Scientist: How does a minibinder hold on to a helix whose small and nonpolar residues are flanked by charges? That is the problem at this site on an endonuclease domain-containing protein from Sphingomonadales.

The target is: MPTRDALLTSRARSLREQATGVEHKLWAKLRARQLMGAKFVRQFPAAGYIADFACREHMLIVELDGSQHFESAYDDVRTKALEAQSYTVLRFWNRDVIDNLEGVIGAIEAALLLAVQRWEERHKAGIGERAADD

The starting binder is: SEELRRIAEALLAILRRLVRHVRREDADDPEARRRKLRFIYRQFMKPAEALARFANREMGEQLKEIIKEAFEEMMR

Modelled complex:
């Protein structure tokens, strides 16, 4: 019979494997610029954390969370640190990806649409300054 | 502004698509529909807040209000 430590190690591995399975399900929809032409990368270091998915071009981070760490204090600290570096952070439960993949994809689409508009608004400010030089 | 109208129309088109999907997929489960619609609302607000904070406050705040009004209509 496995020891108590071996049983706990096996449970931890199983939970990690379930989490990576959900990550792969979402990644299948994000990879290769298939969502609105946006380039996503996995396991992106930002603000002292490792984000599950990021689109650097549009300053968008997508986080999957399957743990009981949805306590607002912890999530606030992580989110505020990422937002301080100008990232928009979307956070989804693993259950959302399993049960509501279309909703998750649509939320990411909306975030990409607004990120394009955000870039355009900032670019207008820069263009206004350069136009004055002409 | 025309830019606000353009972005709002595109955003609401995504929203309407999602609402139709939820109503079809969860036709017999009102709790699941409400949960999913409330999820969508929260997720749409985040990038509108980012637009307001980091690029154009007036436009971002107006989009947040448009999203809120559309969501309230859907929940009646």
């Amino acid at each position: 019979m496995p020891t108590r430590d071996a049983l706990l190690t096996s449970r931890a591995r199983s939970l990690r494997e379930q989490a990576t399975g959900v990550e792969h399900k979402l990644w299948a929809k994000l990879r290769a610029r298939q969502l609105m032409g946006a380039k996503f990368v996995r396991q992106f270091p930002a603000a002292g954390y490792i984000a599950d998915f990021a689109c650097r071009e549009h300053m968008l981070i997508v986080e999957l969370d399957g743990s009981q760490h949805f306590e607002s204090a912890y999530d606030d600290v992580r989110t505020k640190a990422l937002e301080a570096q100008s990232y928009t952070v979307l956070r989804f439960w693993n259950r959302d990806v399993i049960d509501n993949l279309e909703g998750v994809i649509g939320a990411i689409e909306a975030a990409l649409l607004l990120a394009v508009q955000r870039w355009e608004e900032r670019h207008k400010a820069g263009i206004g300054e350069r136009a004055a030089d002409d | 502004s025309e830019e606000l109208r353009r972005i709002a129309e595109a955003l609401l088109a995504i929203l309407r698509r999602l609402v139709r999907h939820v109503r079809r997929e969860d036709a017999d489960d009102p709790e699941a529909r409400r949960r999913k619609l409330r999820f969508i609302y929260r997720q749409f607000m985040k990038p509108a807040e980012a637009l307001a904070r980091f690029a154009n406050r007036e436009m971002g705040e107006q989009l947040k209000e448009i999203i809120k009004e559309a969501f309230e209509e859907m929940m009646r």

Colleague: It has to fit the nonpolar surface without stranding charges away from water. Every structure and outcome here is computed, with no experimental confirmation. Swapped residues are always the binder's, and the partners they touch are the target's.

Scientist: Take E3L, I7V, L51I and F54S. E3 forms a salt bridge with K124, I7 rests on L113 and Q117, L51 on Q117 and R118, and F54 only grazes the target.

Colleague: That mutant is predicted to be very damaging. L3 meets Q117 and I51 meets L114, but V7 hardly reaches the target and S54 has no steady partner. Thinner packing may be responsible, though no single swap can be blamed.

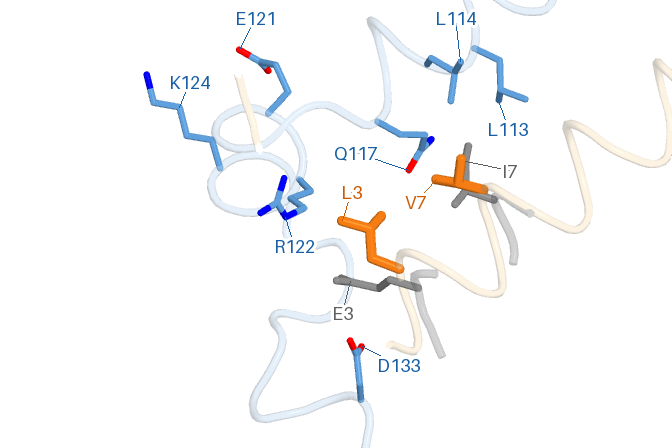
E3L and I7V near target L113, Q117 and K124, with old side chains gray, new ones orange and target residues blue. Throughout, dashed lines are the polar contacts of just the one model drawn; the text counts only contacts that most of the models share.

Scientist: From the start again, what about H21S, R33A, M45Q and F54M? Of these, only H21 has a firm contact, with E102.

Colleague: The predicted effect is positive, making this the best design so far. The binder shifts: M54 and L4 settle against Q117, and F44 against G106. S21, A33 and Q45 have no lasting partners, so the gain may come from the new seating.

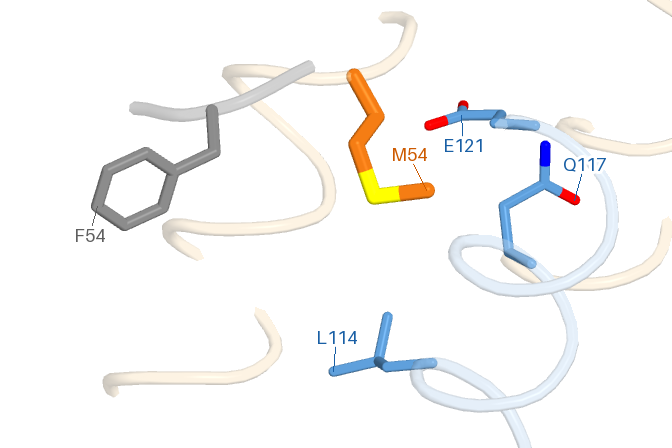
F54M near target L114, Q117 and E121, with the old binder overlaid on the new pose.

Scientist: Suppose we add E3A, I14Q, R17K and M54H. E3 pairs with K124 and R17 with E109, while I14 lies on G106 and E109, and M54 on Q117.

Colleague: This is computed to be strongly unfavorable, so the swaps are dropped. The binder cannot be placed reliably, leaving no contacts to explain why.

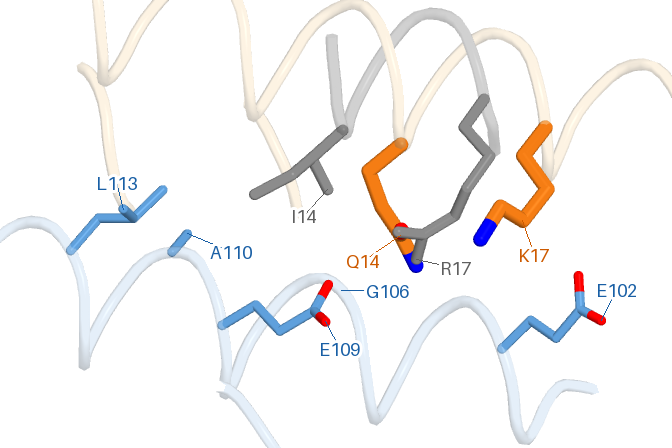
I14Q and R17K beside target G106, E109 and A110.

Scientist: And P47I alone? That proline, in the binder's second helix, touches L114.

Colleague: It is predicted to be helpful and joins the best design so far. I47 reaches L90, A107, A110 and A111 as well as L114. The larger nonpolar side chain probably fills the space over those alanines, and removing proline may also steady the helix.

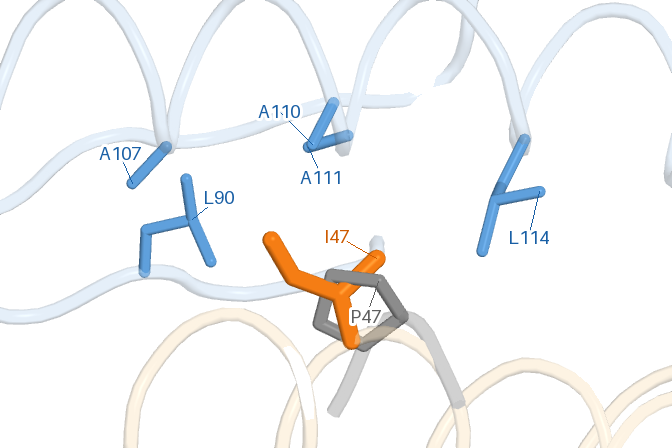
P47I among target L90, A107, A110, A111 and L114, with the old binder overlaid on the new pose.

Scientist: What of E3R, I47L, M54Q and A55V? With I47 in that patch, E3 now hydrogen-bonds to Q117, M54 lies on E83, S86 and Y87, and A55 on R118.

Colleague: They are predicted to be tolerated, with no gain to keep. L47 still covers L90, A110 and A111, suggesting that similar nonpolar bulk serves. R3 pairs with E120, Q54 hydrogen-bonds to T88 and the Y87 backbone, and V55 adds E121.

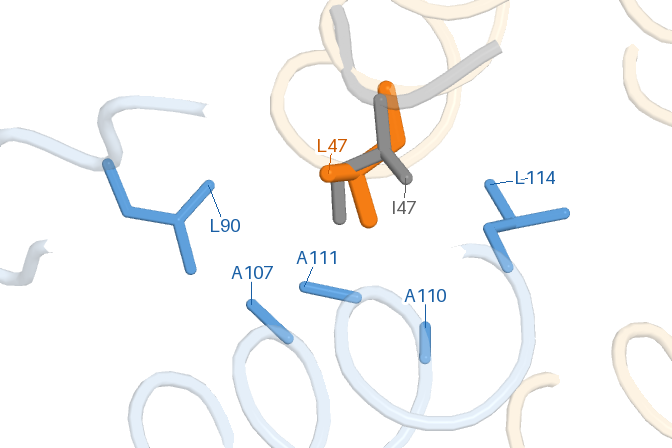
I47L against target L90, A110 and A111.

Scientist: Consider E3M, I7M, R17I and A50I. E3 and I7 contact Q117, R17 pairs with E109, and A50 brushes T88.

Colleague: The predicted effect is sharply negative. M3 and M7 both meet Q117, and I50 leans on T88, but I17 has no partner and binder L11 leaves L113. Losing the E109 salt bridge plausibly contributes.

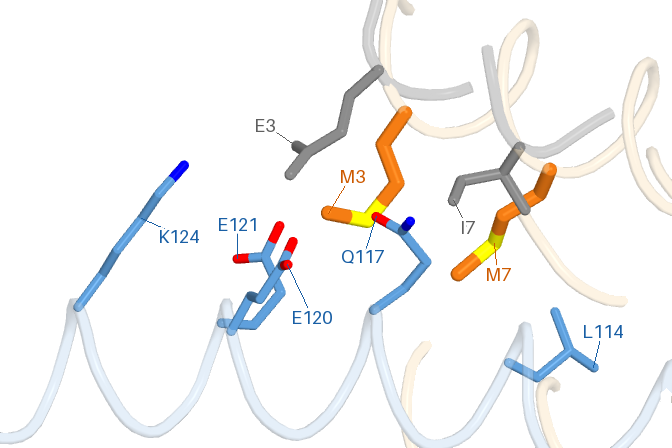
E3M and I7M near target L114, Q117 and E121.

Scientist: How does F39W fare? F39, on the second helix, sits against F92, D96, G103 and V104.

Colleague: It is predicted to be harmless but is not adopted. W39 keeps those partners and hydrogen-bonds to D96, while binder Q43 loses F92. Either aromatic side chain seems to cover this patch.

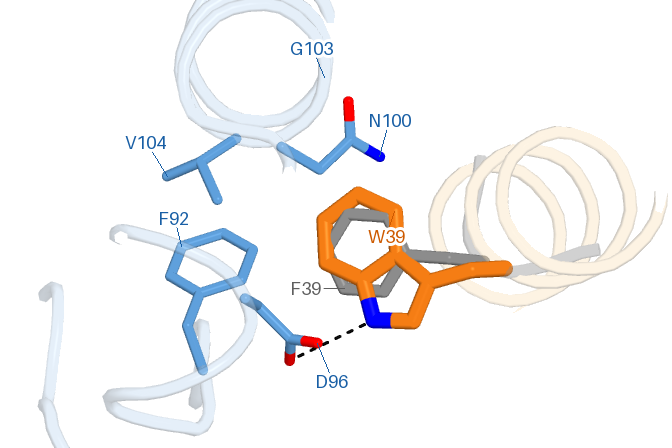
F39W beside target F92, D96, G103 and V104.

Scientist: Take I47V, A48E, L51V and N56K. I47 occupies the alanine patch, L51 touches L114 and R118, N56 skims E121, and A48 has no partner.

Colleague: Together they are predicted to be very harmful. V47 loses L90 and A107, V51 loses R118, and neither new charge finds a firm partner. The shorter valines may simply lack reach.

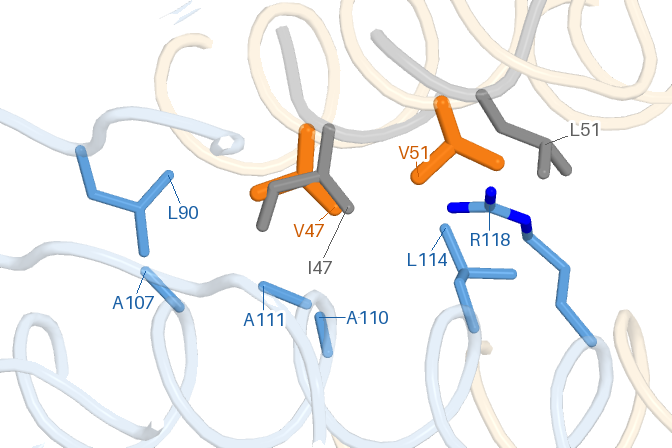
I47V and L51V near target L90, A107, L114 and R118.

Scientist: What about I40T, Q43R, F44S and L63M? Q43 rests on F92 and A107, F44 on A110, and the others make glancing contact.

Colleague: This mutant is computed to be highly unfavorable. It has no dependable placement, so blaming the lost ring or the added charge would be a guess.

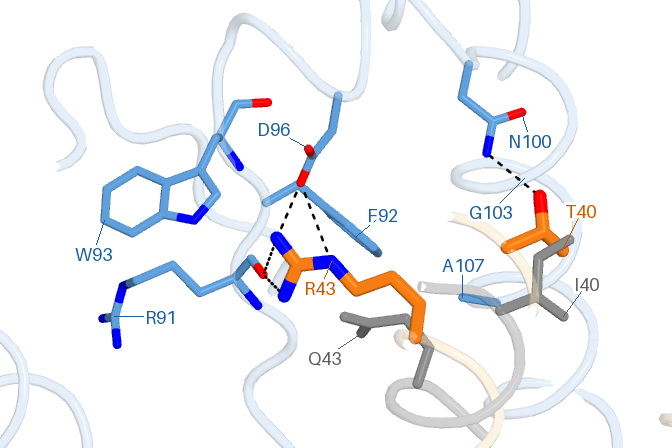
Q43R and I40T near target F92, N100, G103 and A107.

Scientist: And R17K, L18Y, K36S and A55G? R17 pairs with E109, L18 covers E102 and G106, K36 touches N100, and A55 touches R118.

Colleague: These are predicted to be severely damaging. The modelled complex is too uncertain to supply a reason.

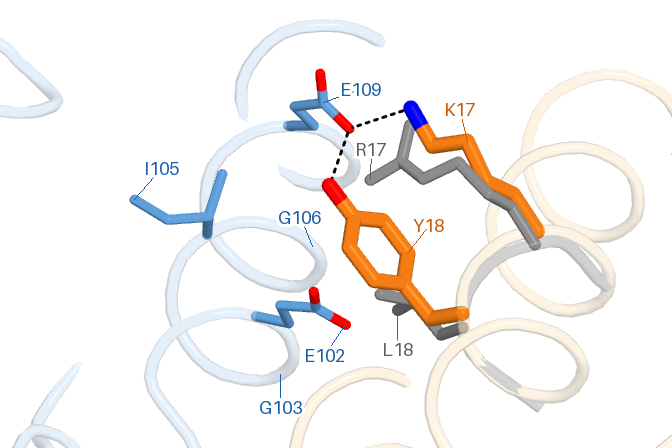
L18Y and R17K beside target E102, G106 and E109.

Scientist: Consider I14L, A50Q, L51E and A55Q. I14 lies on G106 and E109, A50 brushes T88, L51 meets L114 and R118, and A55 meets R118.

Colleague: The set is predicted to be advantageous and gives the new best design so far. L14 spans E109, A110 and L113, Q50 hydrogen-bonds to the strand backbone at V89, and Q55 rests on R118. E51 keeps L114 while forming a salt bridge with R118. Matched polar groups beside nonpolar packing probably help, though the credit cannot be divided.

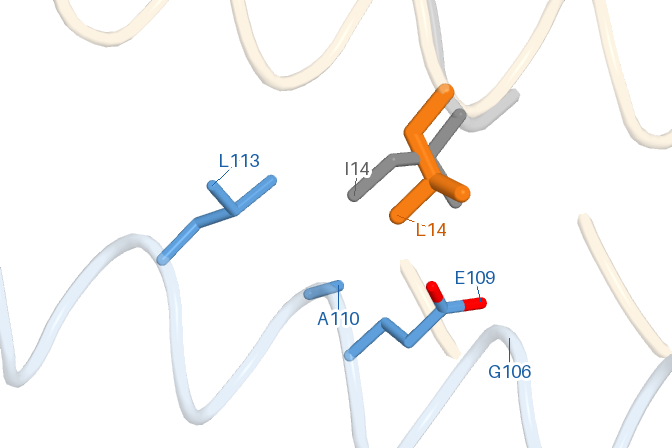
I14L against target G106, E109, A110 and L113.

Scientist: From there, what do L18S, E51R, Q55M and L63W do? L18 covers E102 and G106, E51 and Q55 engage R118, and L63 grazes L114.

Colleague: Their predicted effect is strongly negative. W63 reaches L114 and M55 keeps R118, but S18 scarcely meets G106. R51 pairs with E121 yet sits against the positive R118. Repulsion and lost packing may outweigh the additions.

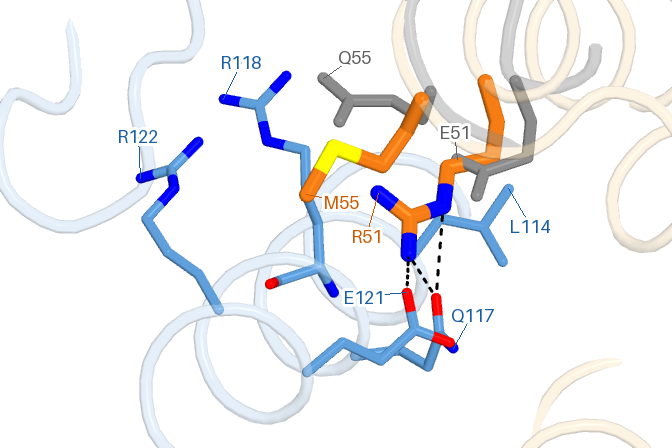
E51R and Q55M near target Q117, R118 and E121.

Scientist: How about E3Y, L11M, F39Y and Q55N? E3 touches E121, L11 lies on A110 and L113, F39 covers the F92 patch, and Q55 meets R118.

Colleague: They are computed to be neutral, so nothing carries forward. Y3 touches Q117 and E121, M11 moves to L114, Y39 retains only D96 and V104, and N55 stays on R118. Gains and losses may cancel.

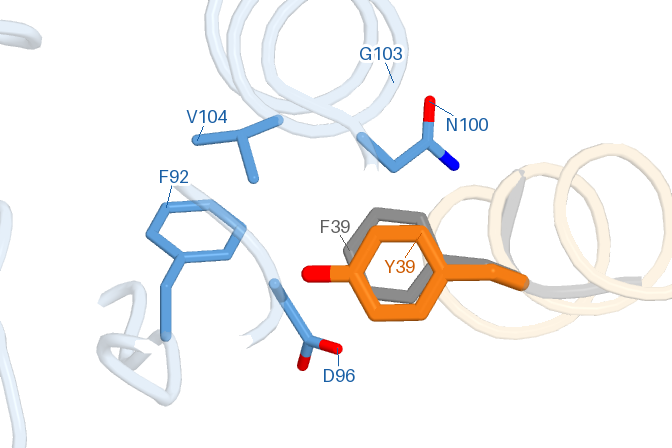
F39Y beside target F92, D96 and V104.

Scientist: Take E3R, R17V, F44L and I47D. E3 is by E121, R17 pairs with E109, F44 touches A110, and I47 covers L90 and the alanines.

Colleague: That combination is predicted to be harmful. R3 pairs with E121 and L44 keeps A110, but V17 loses E109 and D47 holds only A111, despite hydrogen-bonding to its backbone. A charge in that nonpolar patch is probably costly.

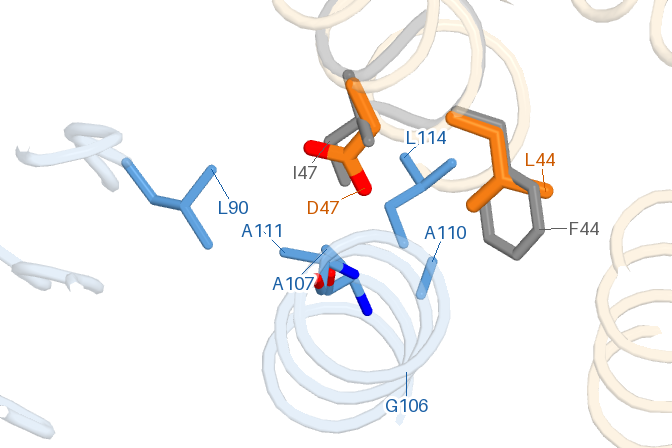
I47D and F44L among target L90, A107, A110 and A111.

Scientist: What of F39Q, E51W, R53K and Q55D? F39 covers the F92 patch, R53 pairs with E83, and E51 and Q55 engage R118.

Colleague: The mutant is computed to be unfavorable. Q39 hydrogen-bonds to D96 and N100 but gives up F92, G103 and V104. The salt bridges at 51 and 53 vanish, although D55 forms one with R118. The new polar contacts apparently cannot repay the losses.

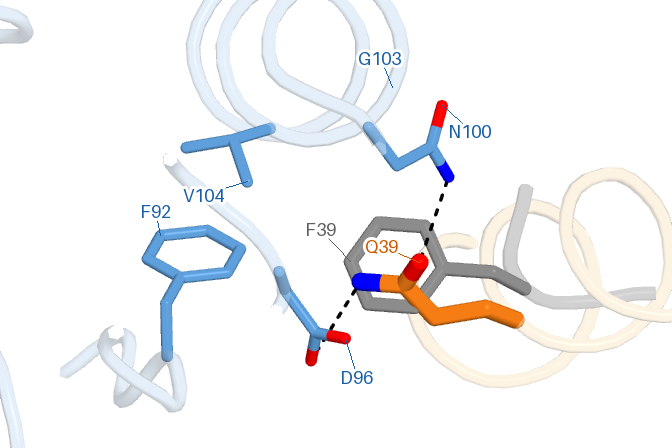
F39Q near target F92, D96, N100 and V104.

Scientist: And R6I? R6, on the first helix, sits near the similarly charged K124.

Colleague: It is predicted to be tolerated, without a benefit worth keeping. I6 just brushes Q117, which suggests the repulsion matters little.

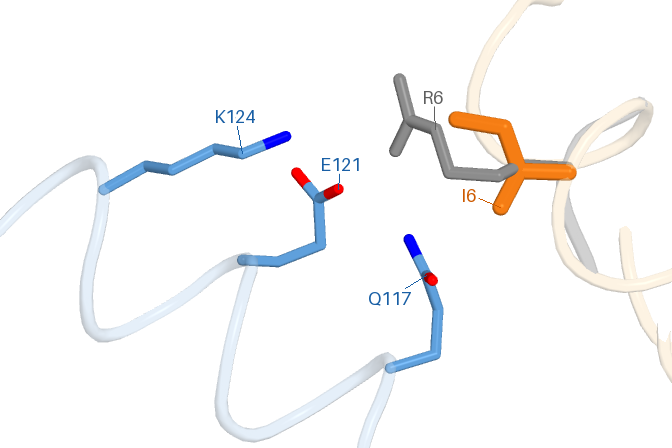
R6I near target Q117, E121 and K124.

Scientist: What about A10R, E25D, A32E and Q55H? A10 touches L113, Q55 touches R118, and the others have no stable partners.

Colleague: The predicted effect is negligible. R10 keeps L113 and pairs with E120, H55 keeps R118, and D25 and E32 approach the acidic E102 and D99 respectively. These charge effects may be weak or offsetting.

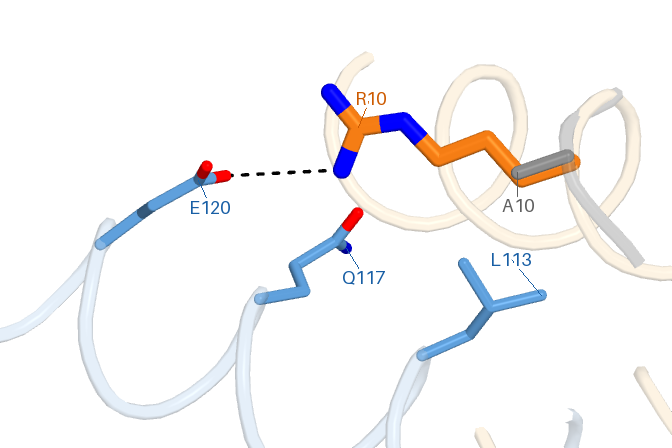
A10R beside target L113, Q117 and E120.

Scientist: Which design comes out best overall?

Colleague: The one carrying I14L, H21S, R33A, M45Q, P47I, A50Q, L51E, F54M and A55Q, computed to be far more favorable than the start.

Its sequence is: SEELRRIAEALLALLRRLVRSVRREDADDPEAARRKLRFIYRQFQKIAEQEARMQNREMGEQLKEIIKEAFEEMMR

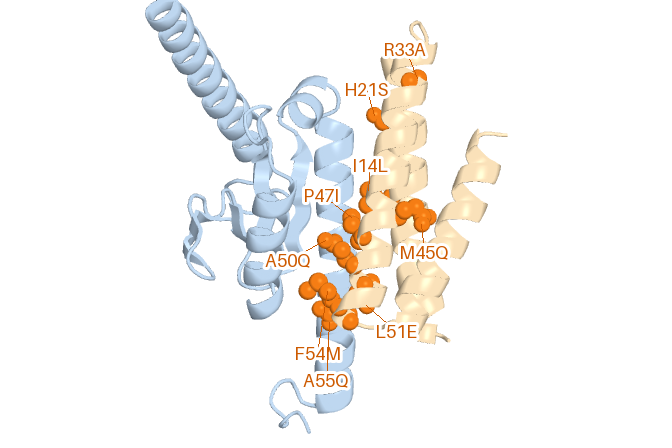
The final complex, with the target pale blue, the binder pale orange and side chains that differ from the start as orange spheres.

Scientist: So what does this target want from a binder?

Colleague: The predictions favor nonpolar side chains at binder positions 7, 11, 14, 18 and 44 along the target helix, and an aromatic at 39 over F92 and V104. The clearest single gain is isoleucine at 47, over L90 and the alanines, where leucine also appears acceptable.

Around that core, they favor R17 facing E109, E51 facing R118, R53 facing E83 and Q50 bonding to the V89 backbone, though that evidence comes from combined swaps. Positions 3, 6 and 55 look more forgiving. The predictions argue against shrinking the core side chains, putting a charge at 47, giving up the ring at 39 or the arginine at 17, and setting a positive charge at 51 against the target's R118.